# Fitting a helical minibinder to a DUF4435 protein

A protein surface that mixes oily and charged side chains poses a double problem: a binder must shield nonpolar atoms from water while leaving polar groups either solvated or paired. The target here, a DUF4435 domain-containing protein from Campylobacterales, presents such a surface, built mostly from helices. All structures and binding outcomes below are inferred by computation, and none has been measured.

Target sequence: MRIILHEGKDDKKYIKRICKEFNIKVSDDNFYEMGDKSSFFKENSSAYEYIKNNPRVSKILFVLDADYEKNDSKYGGYDNCEREIIKIRNNLKLFDISDYCITCNPNTKDGYFETLFFSCVPDDLKKCYNEFMTCSGFKEKENYKTIMTKLHELSSPSKPYDYEHPNFEDIVEKLKNLFKEEN

Starting binder, 73 residues: KKKISKKRLREIIKFAYGLAKYAANGKGNLQDYLDDDDFDVDEGIEYLKKQKSPLGKLARKFYKHIIKYNQEN

Predicted structure:
């Protein structure tokens, strides 16, 4: 049994869409919602007790947001997040059966899964977005994430989302490897 | 120089309308504007044309750039 450890409901939705695009068959049994980012780094998280007590779990993919170093000097940003997820994988003896994907803008190495979507938007549209957000004074965090994912959808004229964009290569490869048939 | 479908054009104009309307009012949920199945494109365009504020002008610039990109790709 293969398990994807993910932060929240939106991440599961995005992963399901990517899997559908690449003909990767998944069910709800393949997903374990961690609830928040901090749960990934706690050795006593319920997810790790579940895995310890479930010998059918054969492969694991960690999918977590990078977030920002300014928000958390220990876990925030790609490099800190990577260091700590490698540490937790080793401490739990999961290294040989697990891999990880840290979702972010791959150019800045920070942000969220929605920021990965936004990173694929053409620069001209990103500039318009930045001008609008500055001028509007939008203060609600949820609205900017909605705009980011919608803008990616609308800037992909052939399909609603461009999952063939190079910025998606890491998560697509990791999902393919997770569900790859073993000999 | 692809032609944009009427459905695609409707979604682009609805997006710009929702941004301008939400920014002007500061109330409600942006997603509710985006999910409006009864959205009238002509009413949306007319609203965007009437906006004289810097935000309204920016919303018009925004949807024109999205349309241009869709026509070229």
């Amino acid at each position: 049994m293969r398990i994807i450890l993910h932060e929240g409901k939106d991440d599961k939705k995005y992963i399901k869409r990517i899997c559908k695009e690449f003909n990767i068959k998944v069910s709800d049994d393949n997903f374990y919602e961690m609830g928040d980012k901090s749960s990934f780094f706690k050795e006593n998280s319920s997810a790790y007790e579940y895995i310890k007590n479930n010998p059918r779990v054969s492969k694991i993919l960690f999918v977590l947001d990078a977030d920002y170093e300014k928000n958390d000097s220990k876990y925030g940003g790609y490099d800190n997040c990577e260091r700590e997820i490698i540490k937790i994988r080793n401490n739990l003896k999961l290294f040989d059966i697990s891999d990880y994907c840290i979702t972010c803008n791959p150019n800045t190495k920070d942000g969220y899964f929605e920021t990965l979507f936004f990173s694929c938007v053409p620069d001209d549209l990103k500039k318009c977005y930045n001008e609008f957000m500055t001028c509007s004074g939008f203060k609600e965090k949820e609205n900017y994430k909605t705009i980011m994912t919608k803008l990616h959808e609308l800037s992909s004229p052939s399909k609603p989302y461009d999952y063939e964009h190079p910025n998606f290569e890491d998560i697509v490869e990791k999902l393919k490897n997770l569900f790859k048939e073993e000999n | 120089k692809k032609k944009i479908s009427k459905k695609r054009l409707r979604e682009i104009i609805k997006f710009a309308y929702g941004l301008a309307k939400y920014a002007a009012n500061g109330k409600g949920n942006l997603q509710d504007y985006l999910d409006d199945d009864d959205f009238d494109v002509d009413e949306g365009i007319e609203y965007l044309k009437k906006q004289k504020s810097p935000l309204g002008k920016l919303a018009r610039k925004f949807y024109k750039h999205i349309i241009k990109y869709n026509q070229e790709n």

The binder meets the target mainly through its helices 1 and 4, with a contribution from helix 2. Every mutation is in the binder. Each mutant is built from, and compared with, the template, meaning the best design so far.

## The three contacting helices

How does a mutant with L19Y in helix 1 and Y69T in helix 4 fare?

Result: It is predicted to bind far worse, and the template stays. In the template, L19 rests against target F132 and I147, and Y69 against target P122 and S155. The mutant cannot be placed reliably on the target, so its contacts are unknown. Tyrosine may crowd the space that leucine fills, and threonine may be too short to replace a ring, but their effects cannot be separated.

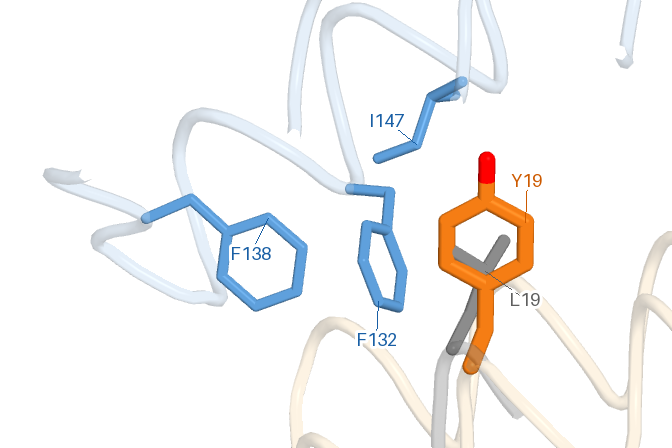
L19Y is overlaid on the template's pose, with the old side chain gray, the new one orange and target F132, F138 and I147 blue. In every panel, a dashed line is a polar contact in that particular model; some don't hold up in repeat predictions, and the text doesn't count them.

What follows from L34Y in helix 2 together with K61N in helix 4?

Result: The pair underperforms in silico and is dropped. Beforehand, L34 lies against target K150, while K61 touches target C128 and forms a salt bridge with target E131. No dependable complex emerges for the mutant. Short, neutral asparagine cannot make that ion pair, though the bulkier tyrosine could also be responsible.

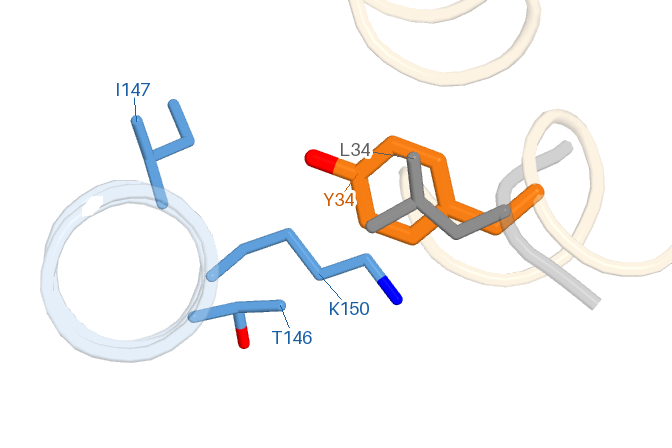
L34Y is shown with target T146, I147 and K150.

What happens with I66L in helix 4 and N73I at the C-terminus?

Result: This mutant outperforms the template by a wide margin in silico and replaces it. I66 contacts target L125, L151 and L154, whereas L66 contacts target L125, L154 and S155. N73 only grazes target P157, and I73 has no lasting partner. Elsewhere, binder A23 reaches target F132, binder K68 forms a salt bridge with target D124, and binder H65 trades target C128 for D124.

Leucine branches farther from the backbone than isoleucine and suits a helix better, so it may let helix 4 settle more comfortably. Position 66 is the likelier source of the gain, although this mutant does not isolate it.

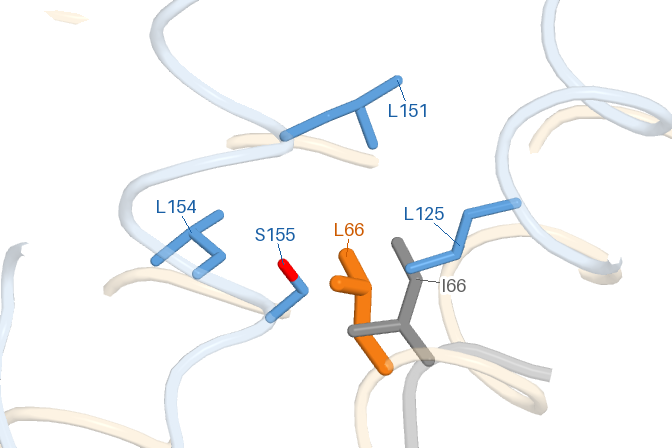
I66L is shown with target L125, L151, L154 and S155.

## Around target L151 and L154

What is the effect of F15V in helix 1 combined with F62A in helix 4?

Result: Predicted binding is far worse, and neither mutation is kept. F15 lies against target I147, K150, L151 and L154, and F62 against target C128, Y129, F132 and L151. The rings thus converge on the same target leucine from different helices. Shrinking both probably hollows out the middle of the interface, and the mutant has no trustworthy modelled position.

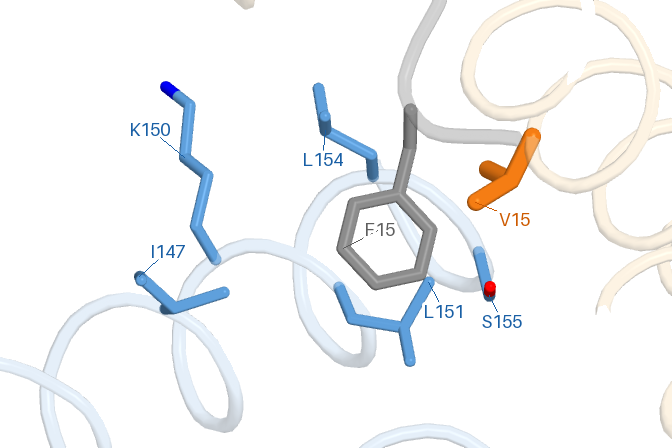
F15V is shown with target I147, K150, L151, L154 and S155.

How does the binder respond to K2I in its N-terminal loop and L66V in helix 4?

Result: It underperforms heavily in silico, so the template stands. L66 sits snugly against target L125, L154 and S155, but V66 only brushes the two leucines. I2 gains contact with target P157 and S158, where K2 has no stable partner. Binder E11 loses its salt bridge to target K150, binder F62 loses target F132, and binder H65 shifts from target D124 back to C128.

Valine is shorter than leucine and, like isoleucine, branches next to the backbone. A poor fit at position 66 plausibly outweighs anything gained in the loop.

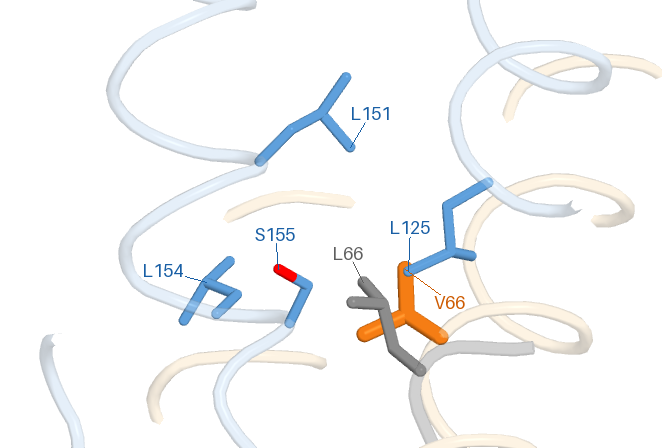
L66V is shown with target L125, L151, L154 and S155.

## Helix 2 and the loop before it

Does N29G, in the loop leading into helix 2, make a difference?

Result: The mutant performs about the same in silico and is not adopted. N29 makes only glancing contact with target N143, and G29 makes none that persists. Binder F15 also loses touch with target I147, at no evident cost. The asparagine side chain appears to contribute little.

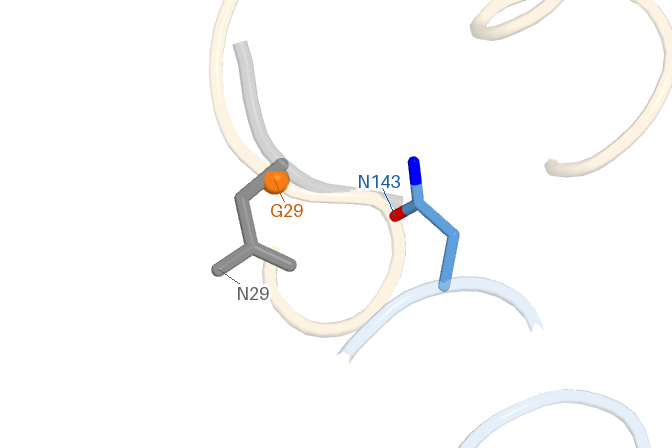
N29G is shown with target N143.

What about L34E in helix 2 paired with F62A in helix 4?

Result: This combination is predicted to bind far worse and is set aside. In the template, L34 leans on target K150 and F62 spans target C128, Y129, F132 and L151. Glutamate could in principle pair with the lysine, but no reliable bound arrangement is found. Both mutants containing F62A fare badly, which casts suspicion on the loss of the ring, although each carries a second mutation.

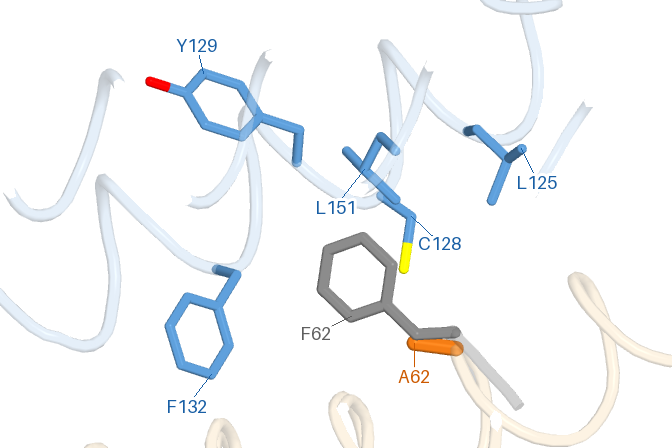
F62A is overlaid on the template's pose, with target L125, C128, Y129, F132 and L151.

## The polar rim

What do E11R in helix 1 and K61R in helix 4 do together?

Result: They underperform in silico, leaving the template unchanged. E11 pairs with target K150, whereas R11 pairs with target E153. R61 retains the lysine's contact with target C128 and its salt bridge to target E131. The losses lie elsewhere: the hydrogen bond from binder Y22 to target N143, the contact of binder A23 with target F132, and the salt bridge from binder K68 to target D124. The arginines may shift the binder enough to disturb other contacts, even though both find a partner.

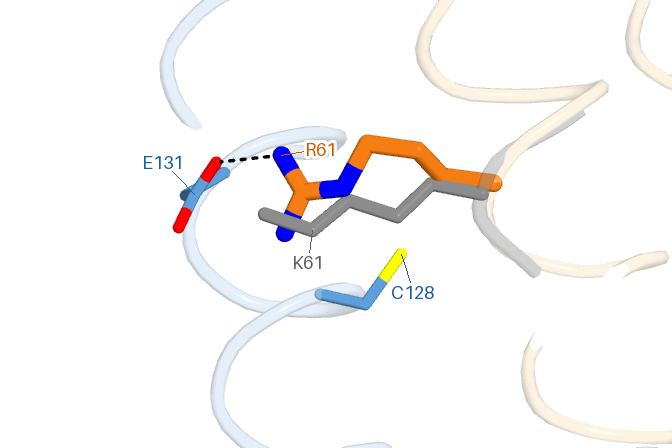
K61R is shown with target C128 and E131.

How does Y22I in helix 1 fare alongside I73V at the C-terminus?

Result: The mutant is predicted to bind better and becomes the template. Y22 touches target F138 and N143 and hydrogen-bonds to the latter, while I22 keeps only the F138 contact. Target N143 now forms a backbone hydrogen bond with binder G28, and binder I12 reaches target L154. Removing the large ring may let the binder's loop approach more closely. Neither I73 nor V73 holds a target contact, which points toward position 22 without proving it responsible.

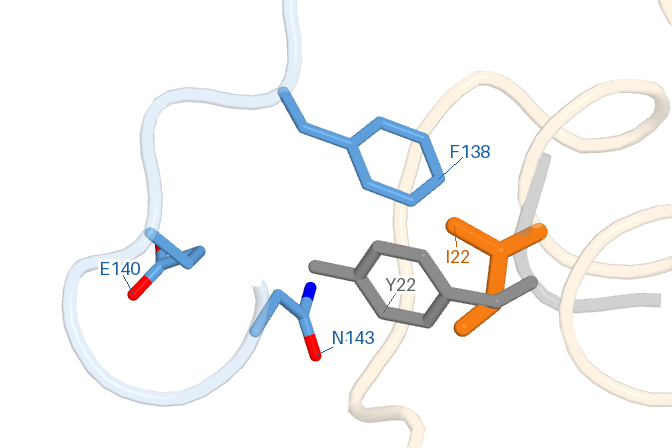
Y22I is shown with target F138, E140 and N143.

## Along helix 4 and across to helix 1

What does F62L, in helix 4, do on its own?

Result: It underperforms in silico, so F62 stays. Leucine maintains contact with target C128 and L151 but gives up target Y129 and F132, both aromatic. As a single mutation, it ties the loss to this position. Hydrophobicity alone seems insufficient here, and the reach and flat face of the ring probably matter.

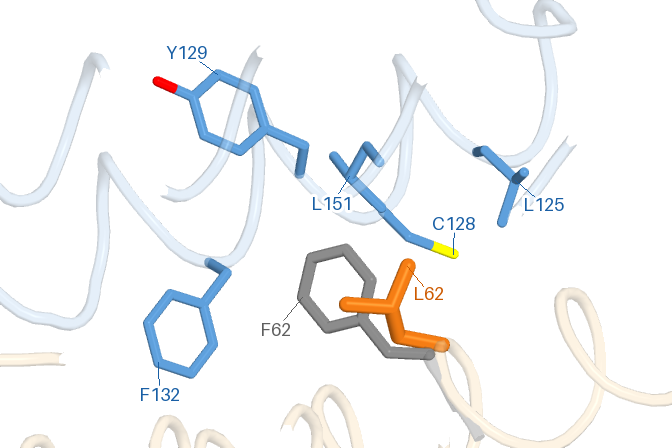
F62L is shown with target L125, C128, Y129, F132 and L151.

And H65L, about one turn farther along helix 4?

Result: Leucine outperforms histidine in silico, and this mutant is the new template. H65 lies against target D124 and L125 and hydrogen-bonds to the aspartate. L65 keeps both neighbours without that bond. Binder F62 gains contact with target L125, while binder K61 loses its salt bridge to target E131. Better nonpolar packing, perhaps helped by leucine's preference for helices, appears to be worth more than the polar interactions surrendered.

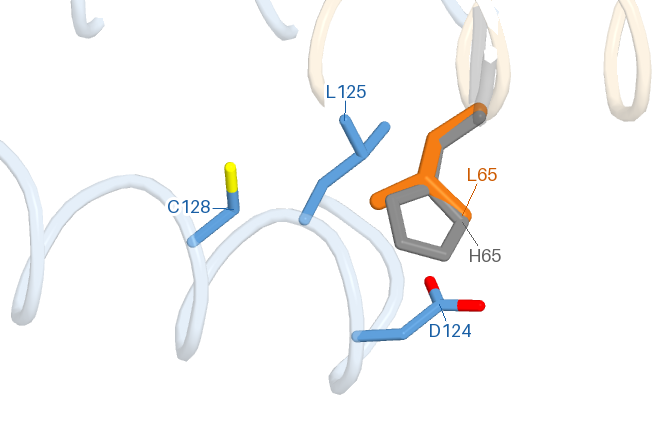
H65L is shown with target D124, L125 and C128.

What comes of E11V in helix 1 with L66P in helix 4?

Result: Computed binding is far worse, and both mutations are discarded. In this template, E11 sits near the like charge of target E153, and L66 nestles among target L125, L151, L154 and S155. Valine would remove that repulsion, yet the mutant cannot be positioned with confidence. Proline is the stronger suspect, because it lacks the backbone NH needed for helical hydrogen bonding and may distort helix 4.

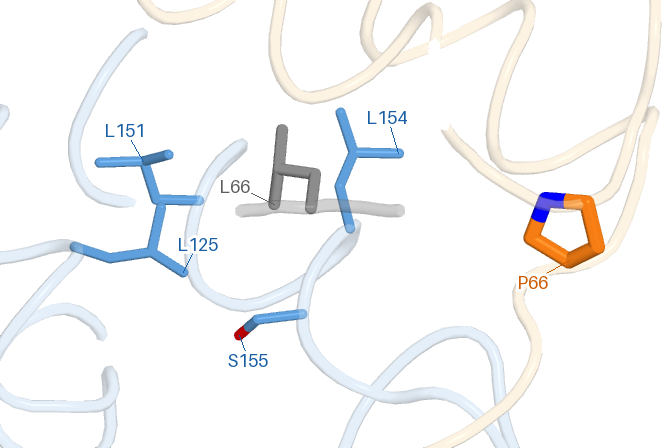
L66P is overlaid on the template's pose, with target L125, L151, L154 and S155.

How does L55V, early in helix 4, compare with the template?

Result: The two are about level in silico, and L55 is retained. Leucine touches target F132, C135 and S136. Valine loses C135, but binder L58 picks up that contact, which may explain why the smaller side chain is tolerated.

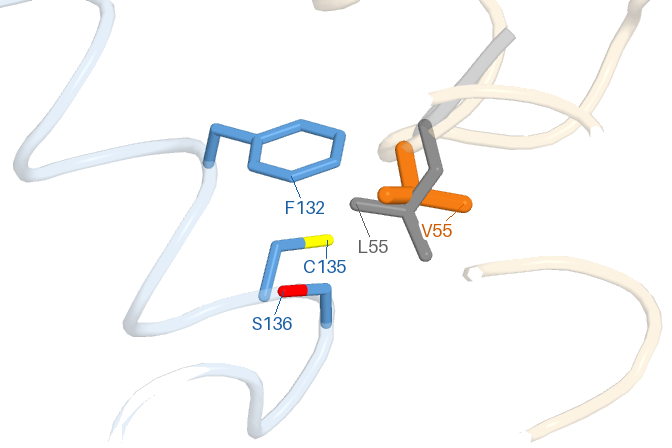
L55V is shown with target F132, C135 and S136.

What does the charge reversal E72K do in the C-terminal tail?

Result: Predicted binding is essentially unchanged, and the template keeps E72. Neither glutamate nor lysine engages the target consistently, so the charge here probably faces solvent.

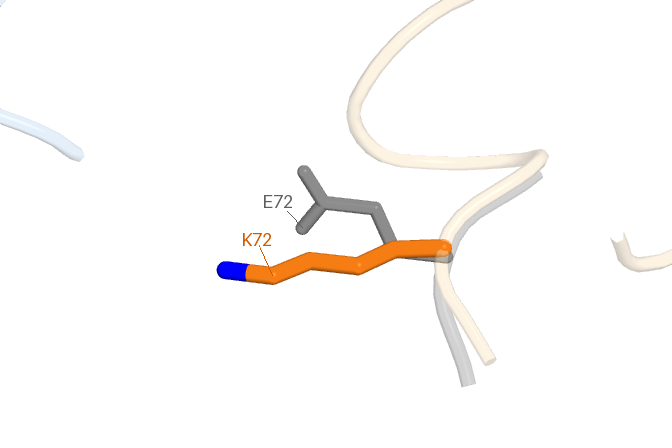
E72K is shown with no target residue close enough to draw.

What happens when F15D in helix 1 accompanies L65H in helix 4?

Result: The mutant underperforms severely in silico and is not carried forward. In the template, F15 covers target I147, K150, L151 and L154, and L65 meets target D124 and L125. The mutant yields no credible complex. L65H undoes an earlier predicted gain, while F15D puts a short, charged group where a ring meets mostly nonpolar atoms. The cost of stripping water from aspartate probably adds to the loss, despite the nearby target lysine.

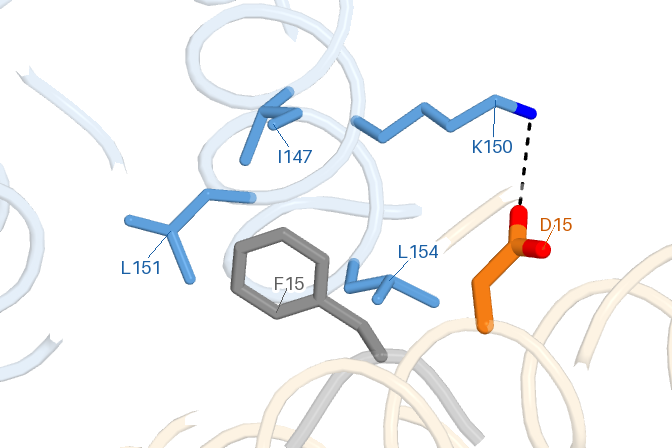
F15D is shown with target I147, K150, L151 and L154.

## The whole interface

The best design overall is the template produced by H65L. Relative to the start it carries Y22I, H65L, I66L and N73V. It is predicted to bind far better, and its interface is modelled with confidence.

Final sequence: KKKISKKRLREIIKFAYGLAKIAANGKGNLQDYLDDDDFDVDEGIEYLKKQKSPLGKLARKFYKLLIKYNQEV

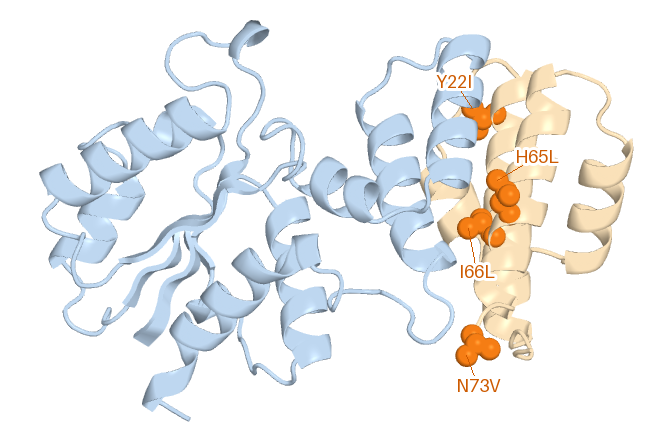
The final complex has the target in pale blue and the binder in pale orange, with side chains that differ from the start as orange spheres.

The predictions favor a nonpolar centre with closely matched shapes. Binder F15 and F62 meet over target L151, with the most direct evidence for an aromatic ring at position 62. Leucine is favored at binder positions 65 and 66, beside target L125. Binder L19 covers target F132 and I147, and a compact isoleucine at 22 appears to suit target F138.

Around this centre, the model has binder R8 and N70 hydrogen-bonding to the backbone of target L154, binder G28 and L30 engaging target N143, and binder K68 and Y69 engaging target D124, although none is tested alone. Binder positions 29, 55 and 72 tolerate the substitutions tried.

The predictions argue against shrinking F62 and, on evidence from paired mutations, against a small or charged residue at 15 and a β-branched residue or proline at 66. They favor preserving the fit of the central side chains over preserving any one polar contact at the rim.